# Fourteen Loops? No: One Antibody Interface, Edit by EditPlease disregard the heading above, which was a mistake. The document starts here.

# Editing an Antibody Interface, One Variant at a Time

The target is an immunoglobulin-like domain-containing protein from Bacteroides.

Target sequence: MKLILSVILCMLLLGCQNNKKNSDIMSYPNDTTARKEQQIQQKKEEVTMITLRDEYHLPLSKIEVRITNHSNMDILTGVGYYIEYFTDNEWTRVPLNYAFVEIAIIVLPDSSEDYIIDLQANKHDYKKGLYRVVKRIKAGNKEVFLKAQFKIS

Starting antibody Fv, the first reference (H: heavy chain, L: light chain, each numbered sequentially): VH: EVQLVESGGGLVKPGGSLRLSCAASGFTIGDYYSNWVRQAPGKGLEWVGRIMPKRLGGPTDYAAPVKGRFTISRDDSKNTLYLQMNSLKSEDTAVYYCTTYKSTWTTINYEDYWGQGTLVTVSS VL: QSVLTQPPSVSGAPGQRVTISCTGSSSYRLGRPYVYWYQQLPGTAPKLIIYGNNKRPSGVPDRFSASKSGPSASLAITGLQAEDEADYYCQSFDDSPNGALVFGTGTKVTVL

Folding the sequences together gives this model.
Amino acid sequence: MKLILSVILCMLLLGCQNNKKNSDIMSYPNDTTARKEQQIQQKKEEVTMITLRDEYHLPLSKIEVRITNHSNMDILTGVGYYIEYFTDNEWTRVPLNYAFVEIAIIVLPDSSEDYIIDLQANKHDYKKGLYRVVKRIKAGNKEVFLKAQFKIS
Amino acid sequence: EVQLVESGGGLVKPGGSLRLSCAASGFTIGDYYSNWVRQAPGKGLEWVGRIMPKRLGGPTDYAAPVKGRFTISRDDSKNTLYLQMNSLKSEDTAVYYCTTYKSTWTTINYEDYWGQGTLVTVSS
Amino acid sequence: QSVLTQPPSVSGAPGQRVTISCTGSSSYRLGRPYVYWYQQLPGTAPKLIIYGNNKRPSGVPDRFSASKSGPSASLAITGLQAEDEADYYCQSFDDSPNGALVFGTGTKVTVL
Repeated sequence: MKLILSVILCMLLLGCQNNKKNSDIMSYPNDTTARKEQQIQQKKEEVTMITLRDEYHLPLSKIEVRITNHSNMDILTGVGYYIEYFTDNEWTRVPLNYAFVEIAIIVLPDSSEDYIIDLQANKHDYKKGLYRVVKRIKAGNKEVFLKAQFKIS
Repeated sequence: EVQLVESGGGLVKPGGSLRLSCAASGFTIGDYYSNWVRQAPGKGLEWVGRIMPKRLGGPTDYAAPVKGRFTISRDDSKNTLYLQMNSLKSEDTAVYYCTTYKSTWTTINYEDYWGQGTLVTVSS
Repeated sequence: QSVLTQPPSVSGAPGQRVTISCTGSSSYRLGRPYVYWYQQLPGTAPKLIIYGNNKRPSGVPDRFSASKSGPSASLAITGLQAEDEADYYCQSFDDSPNGALVFGTGTKVTVL
């Protein structure tokens, strides 16, 4: 199973409209030492999320995601998630019940945690297509959105 | 100064109904997760149900044994949590506690309160 | 159907250490769910003594400590005192989207 890992740099808070804005990285012309240190630091703060399968088949009620903390910081997340589907060249939120109990879950440095994602198939008729799971995390004082794509075929 | 006080317990026959109240003082109950937890005589703690904070829209969830028979509600203007119990059975006999907690996913901090309970006896 | 299993009882002499286990059949369903511990003295409401796996609320003596490893959690009471004789419950959340509360089966601590 191989998924596109959505990696969001935890040092910058990005709006919902774009996955990331990393113009600071692009503004460092020809300074290889500063870029290498920035890249190493950003890599140390990297947190990824994948689905455990690339592809699923109907009927489908649950999937699993894995969050891996490659950074040197504690990461907090909750049990909440969003599901989005890709249509008309944009991601649209699947209309589900998004009221979740708020409990903090720690993902330690160099650790992975698996989460069950309930698709709430009794509230939405899933079609074949491209989807993604979206989860918020907190790294230090910054909130970041992790995204993991999966396909229903 | 924080206090939760349950009331409305008593003796009722099978098939009957009762409404429990939990009056909160010293804090705003609508900001907290609010639960009912029961304890049958000589037994352990059992979760009954929960209503979420006002900011999350106040949805309710119930344990399987009471789903469809019990209803949790909250009156924010009276700072009071309610448990409406219908179609009561002998196995519903217990001390009923209201308990609240405040938790977010962005910190591990946790703050809870418990009432002293009210006894419900379901007996013919 | 999440269940948190505890031994029915443990005992110790004053000054000794006792431990209470709490084992979940499916604690991995919530990733790393937090475990909470409650002390219930006879005839009283439960009192929180551990939150967030191992944190003590203000006023709880440091002779109470706890840890969690995978599906298992443990409460330890060192320097056991007569007033520690009570029922103890672990509590966590199940893996449903709404996170229902799950209480452990309870452990009676007896001070010999």

All structures and binding outcomes here are computed, not measured, and could be wrong.

## 1. H:Tyr33Leu/H:Thr104Val/L:Arg29Pro/L:Arg32Phe

The binder with H:Tyr33Leu/H:Thr104Val/L:Arg29Pro/L:Arg32Phe was predicted to underperform the reference by a wide margin, so the reference stayed. In the reference, H:Tyr33, in the first heavy-chain loop, packed on the target's Val101 and its side chain hydrogen-bonded to the backbone of Glu102. The other three residues made only slight contacts. The variant had no reliable modelled pose, so its new contacts are unknown. Leucine cannot make tyrosine's hydrogen bond, which may have contributed, but the four edits cannot be separated.

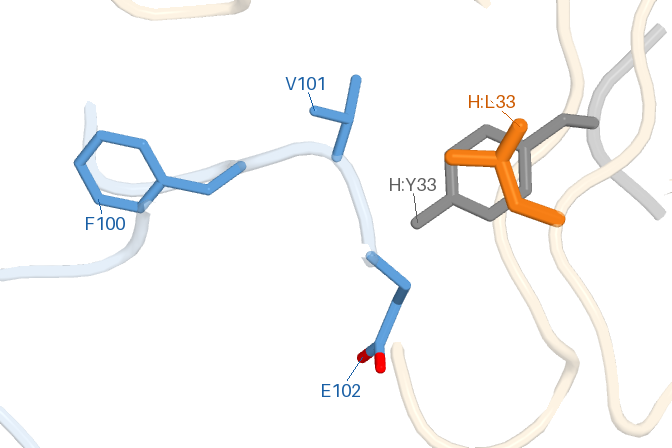
H:Tyr33Leu beside the target's Phe100, Val101 and Glu102, with the old side chain in gray, the new one in orange and target residues in blue. These views use one predicted model apiece and draw its polar contacts as dashes; the text follows the consensus of the predictions, so the two can differ.

## 2. H:Thr106Ser

Relative to the reference, H:Thr106Ser was predicted to bind worse, and it was not carried forward. H:Thr106 sits in the third heavy-chain loop, where it packed on the target's Lys138 and made a backbone hydrogen bond to it. Serine lacks threonine's methyl group, so reduced packing is a possible reason. Without a dependable pose for the variant, that remains a guess.

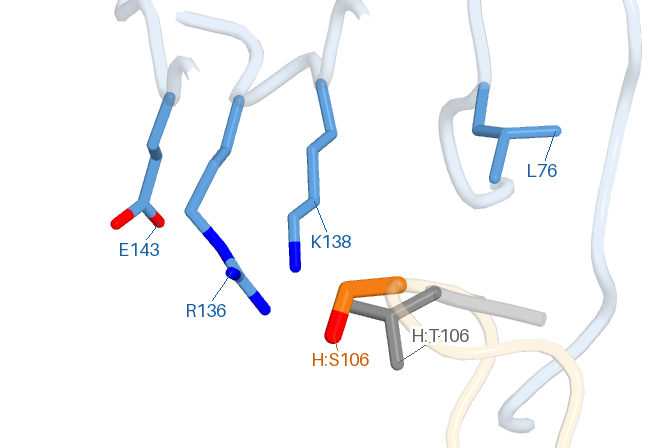
H:Thr106Ser, with the target's Leu76, Arg136, Lys138 and Glu143.

## 3. H:Thr106Ser/L:Arg29Lys/L:Gly31Ser/L:Leu101Phe

With H:Thr106Ser/L:Arg29Lys/L:Gly31Ser/L:Leu101Phe introduced together, binding to the target was predicted to improve, and this variant became the reference. None of the four new residues held a steady contact with the target. Instead, the whole pose shifted. The unedited L:Arg32, in the first light-chain loop, gained a side-chain hydrogen bond to the backbone of Asp114, while H:Trp105 lost its packing on Thr77 and Gly78, and H:Ile108 its packing on Ile106. These contacts do not clearly explain the gain, and no single edit can be credited.

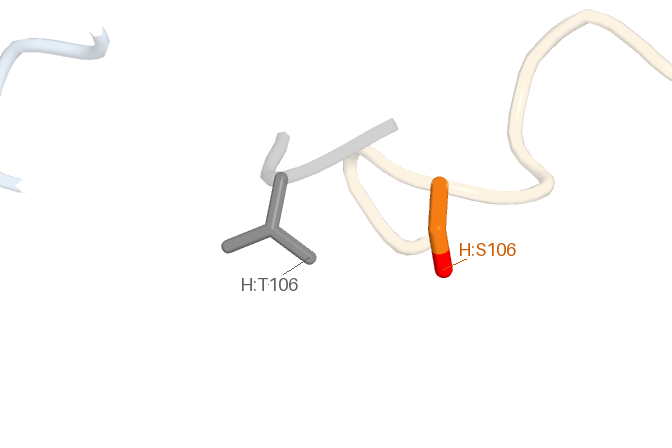
H:Thr106Ser, with the old binder laid onto the new pose and no target residue close enough to be drawn.

## 4. H:Tyr33Asn/H:Arg50Trp/H:Trp105Gln/L:Arg32Ile

The binder with H:Tyr33Asn/H:Arg50Trp/H:Trp105Gln/L:Arg32Ile was predicted to fall far short of the reference, which was kept. Three of these positions had been busy. H:Tyr33 packed on Val101 and hydrogen-bonded to Glu102, H:Trp105 packed on Leu76, Arg136, Ile137 and Lys138, and L:Arg32 formed a salt bridge with Glu113. H:Arg50 made only slight contact with Val101. The variant's pose was unreliable, but isoleucine has no charge to pair with Glu113, a plausible part of the loss.

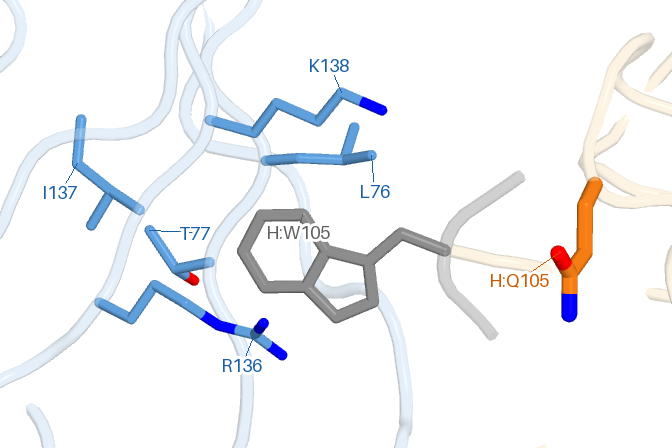
H:Trp105Gln, laid onto the earlier design's pose, with the target's Leu76, Thr77, Arg136, Ile137 and Lys138.

## 5. H:Ile108Pro

Relative to the reference, H:Ile108Pro was predicted to bind about the same, and the reference was retained. H:Ile108, in the third heavy-chain loop, had only grazed the target's Glu102, Ile103 and Ala104. Proline made no steady contact, and the pose shifted. Probably there was little contact here to lose.

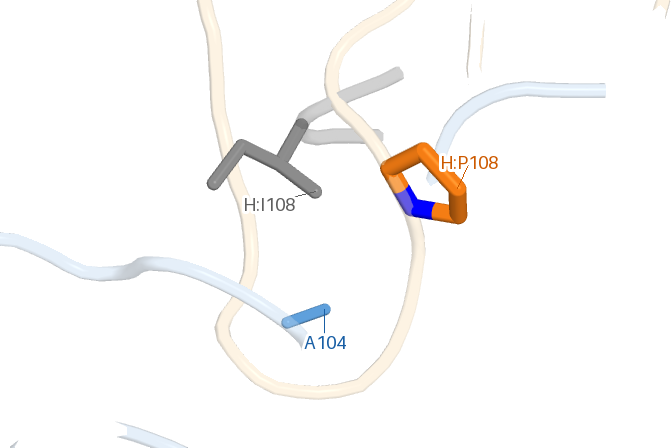
H:Ile108Pro, with the old binder laid onto the new pose, near the target's Ala104.

## 6. H:Arg55Trp

With H:Arg55Trp introduced, binding to the target was predicted to weaken, so the edit was dropped. H:Arg55, in the second heavy-chain loop, had formed a salt bridge with Glu102, whereas tryptophan made only slight contact there. Nearby, H:Tyr33 exchanged its hydrogen bond to the Glu102 side chain for one to the backbone of Phe100, and H:Met52 lost its packing on Val101. H:Trp105 gained packing on Thr77 and Gly78. The likely cost was the missing positive charge opposite Glu102.

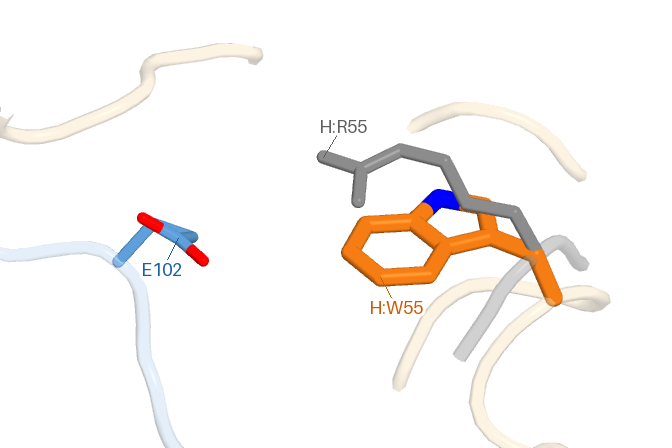
H:Arg55Trp beside the target's Glu102.

## 7. L:Tyr34Asn

The binder with L:Tyr34Asn was predicted to underperform the reference heavily, and the reference did not change. L:Tyr34, in the first light-chain loop, had packed on the target's Ala104 and Ile106. Asparagine is smaller, polar and not aromatic, so it probably could not replace that hydrophobic contact, though the variant had no trustworthy pose to confirm this.

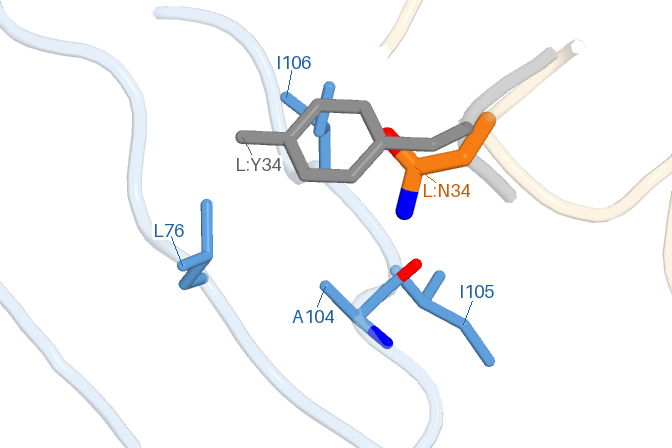
L:Tyr34Asn, laid onto the earlier design's pose, with the target's Leu76, Ala104, Ile105 and Ile106.

## 8. L:Pro33Tyr

Relative to the reference, L:Pro33Tyr was predicted to bind far better, and it became the new reference. L:Pro33, next to L:Tyr34, had made only slight contact with Ile103, Ala104 and Ile105. Tyrosine packed firmly on Ile105. Its larger aromatic side chain plausibly covers more of this hydrophobic patch, and as the only edit it can take the credit within the prediction.

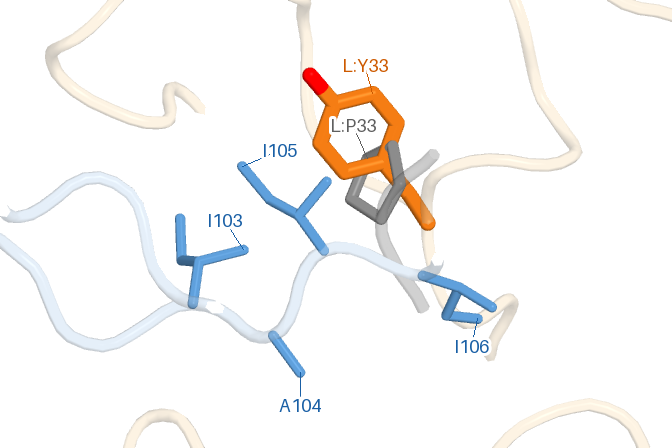
L:Pro33Tyr, with the target's Ile103, Ala104, Ile105 and Ile106.

## 9. H:Tyr33Phe/L:Arg32Gly/L:Tyr33Asn/L:Tyr34Gly

With H:Tyr33Phe/L:Arg32Gly/L:Tyr33Asn/L:Tyr34Gly introduced, binding to the target was predicted to weaken greatly, and the reference stood. H:Phe33 still packed on Glu102, and now on Val101, but lost tyrosine's hydrogen bonds. L:Gly32 lost the salt bridge with Glu113, keeping only backbone hydrogen bonding, now with Asp114. L:Asn33 packed on Val79 instead of Ile105, and L:Gly34 kept only slight contact with Ile105. The pose shifted, and new contacts from H:Met52 and H:Ser103 did not make up the difference. Lost charge and aromatic surface probably both mattered, in unknown proportions.

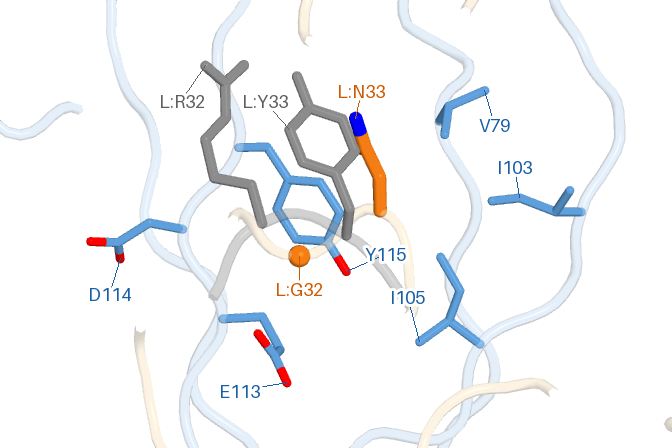
L:Arg32Gly and L:Tyr33Asn, with the old binder laid onto the new pose, near the target's Val79, Ile103, Ile105, Glu113, Asp114 and Tyr115.

## 10. H:Tyr33Trp/H:Met52Asn/H:Arg55Gln/L:Pro97Asn

The binder with H:Tyr33Trp/H:Met52Asn/H:Arg55Gln/L:Pro97Asn was predicted to underperform the reference, which remained in place. H:Trp33 packed on Val101 and Glu102 but lost the hydrogen bonds to Glu102. H:Asn52 only grazed Val101, where methionine had packed on it and Phe100. H:Gln55, being uncharged, lost the salt bridge with Glu102, a likely contributor. L:Pro97 had little contact to lose. H:Trp105 and H:Ser106 gained backbone hydrogen bonds, to Glu102 and Lys138 respectively, without rescuing the prediction.

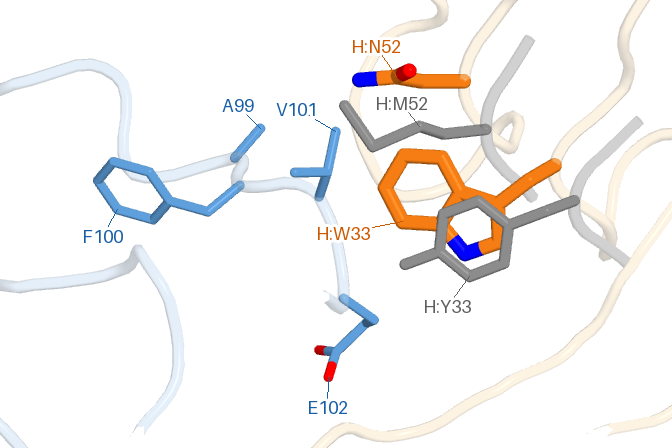
H:Tyr33Trp and H:Met52Asn, with the target's Ala99, Phe100, Val101 and Glu102.

## 11. H:Leu56Ser/H:Trp105Tyr/H:Ser106Thr/L:Phe93Tyr

Relative to the reference, H:Leu56Ser/H:Trp105Tyr/H:Ser106Thr/L:Phe93Tyr was predicted to bind worse, and the reference was kept. H:Trp105 had packed on seven target residues, from Thr77 and Gly78 to Lys138 and Glu143; tyrosine kept only Thr77 and Arg136. H:Thr106 lost serine's packing on Lys138, L:Tyr93 still packed on Ile103, and H:Leu56 had made only slight contacts. Tyrosine's smaller side chain may explain the shrunken contact, but the edits were not tested apart.

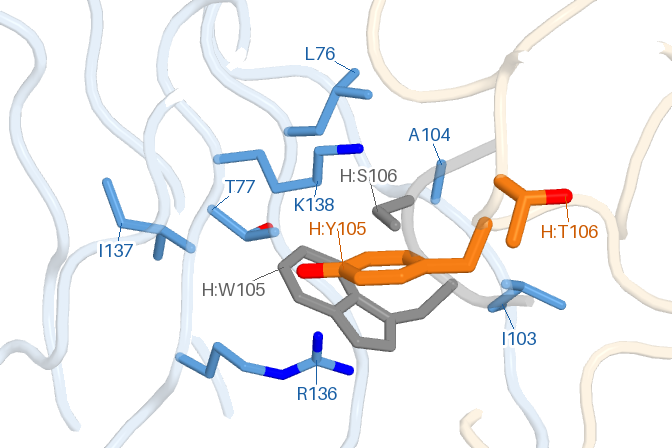
H:Trp105Tyr and H:Ser106Thr, with the target's Leu76, Thr77, Ile103, Ala104, Arg136, Ile137 and Lys138.

## 12. H:Arg50Ser/L:Lys29Thr/L:Arg32Glu/L:Tyr33Asp

With H:Arg50Ser/L:Lys29Thr/L:Arg32Glu/L:Tyr33Asp introduced, binding to the target was predicted to weaken severely, so none was carried forward. L:Lys29 and L:Arg32 had both formed salt bridges with Glu113, L:Tyr33 had packed on Ile105, and H:Arg50 on Val101. The variant's pose was unreliable. Still, swapping positive charge for negative near Glu113 would be expected to cause repulsion.

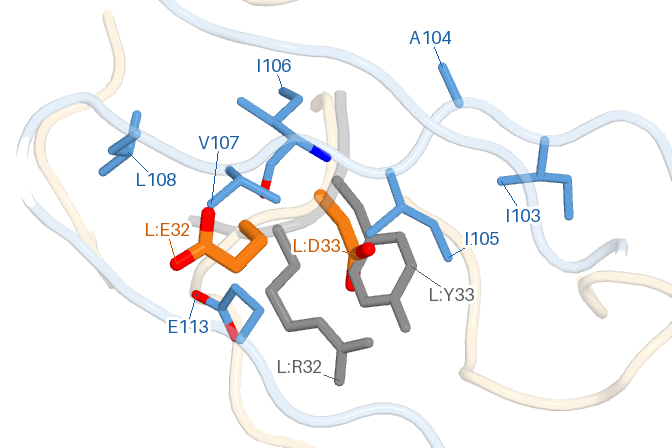
L:Arg32Glu and L:Tyr33Asp, laid onto the earlier design's pose, with the target's Ile103, Ala104, Ile105, Ile106, Val107, Leu108 and Glu113.

## 13. L:Arg32Tyr

The binder with L:Arg32Tyr was predicted to underperform the reference, which again stayed. Tyrosine kept the backbone hydrogen bonding with Ile106, packed on Glu113 and hydrogen-bonded to it. It lost the packing on Ile105 and the salt bridge. As a lone edit, this suggests that a neutral hydrogen bond does not fully replace arginine's charge.

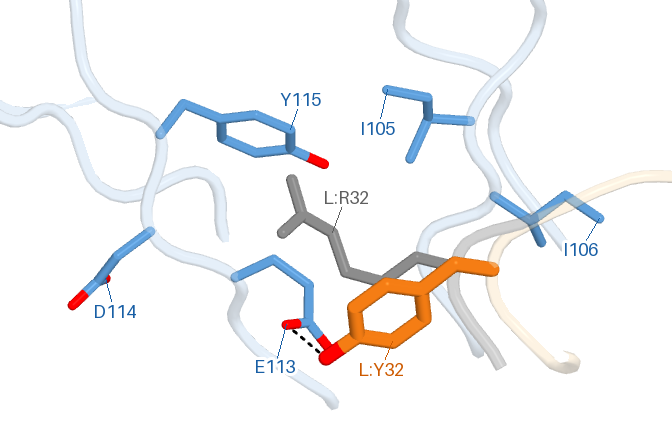
L:Arg32Tyr, with the target's Ile105, Ile106, Glu113, Asp114 and Tyr115.

## 14. H:Arg50Ile/H:Leu56Arg/L:Lys29His/L:Ser31Val

Relative to the reference, H:Arg50Ile/H:Leu56Arg/L:Lys29His/L:Ser31Val was predicted to bind far worse, and the reference was unchanged. H:Arg50 had packed on Val101 and L:Lys29 had paired with Glu113, while H:Leu56 and L:Ser31 made only slight contacts. With no dependable pose, the cause is unclear; weaker positive charge at L:29 is one possibility.

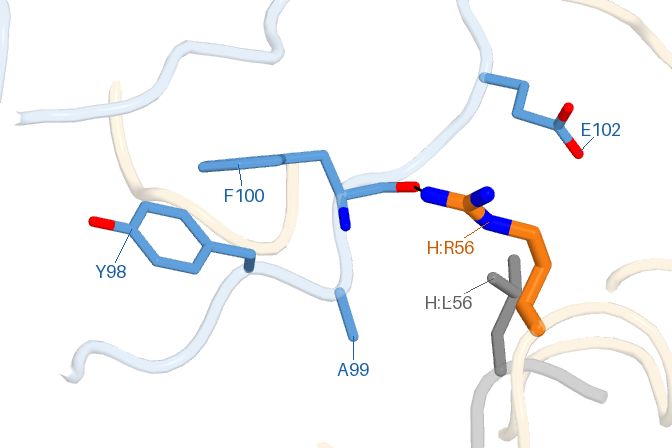
H:Leu56Arg, with the target's Tyr98, Ala99, Phe100 and Glu102.

## The final design

The overall best was the variant from section 8. It carries H:Thr106Ser, L:Arg29Lys, L:Gly31Ser, L:Pro33Tyr and L:Leu101Phe, and was predicted to bind far better than the start, with moderate confidence in its modelled interface.

Final sequence: VH: EVQLVESGGGLVKPGGSLRLSCAASGFTIGDYYSNWVRQAPGKGLEWVGRIMPKRLGGPTDYAAPVKGRFTISRDDSKNTLYLQMNSLKSEDTAVYYCTTYKSTWSTINYEDYWGQGTLVTVSS VL: QSVLTQPPSVSGAPGQRVTISCTGSSSYKLSRYYVYWYQQLPGTAPKLIIYGNNKRPSGVPDRFSASKSGPSASLAITGLQAEDEADYYCQSFDDSPNGAFVFGTGTKVTVL

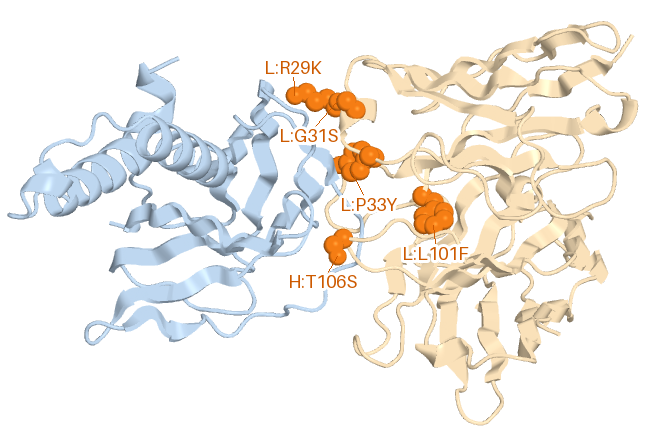
The whole final complex, target in pale blue and binder in pale orange, with side chains that differ from the start as orange spheres.

## What this target wants from a binder

The predictions favor positive charge facing the target's two glutamates. L:Arg32 serves Glu113: tyrosine alone was worse there, and every other replacement appeared only in losing groups. L:Lys29 also pairs with Glu113, though its benefit was never isolated. H:Arg55 serves Glu102, and losing its charge was costly in a single edit.

They also favor aromatic side chains at L:33 and L:34 against the hydrophobic stretch from Ala104 to Ile106, each supported by a single edit. H:Tyr33, which combines packing with hydrogen bonds to Glu102, and the broad H:Trp105 look worth keeping, but their replacements were tested only in groups. The same caution applies to H:Arg50 and H:Met52 near Val101.

H:108 seems tolerant. H:106 depends on context: serine looked worse alone, yet belonged to an improved group. What to avoid is acidic residues facing Glu113, an inference from grouped edits, and small or polar replacements for the light-chain tyrosines.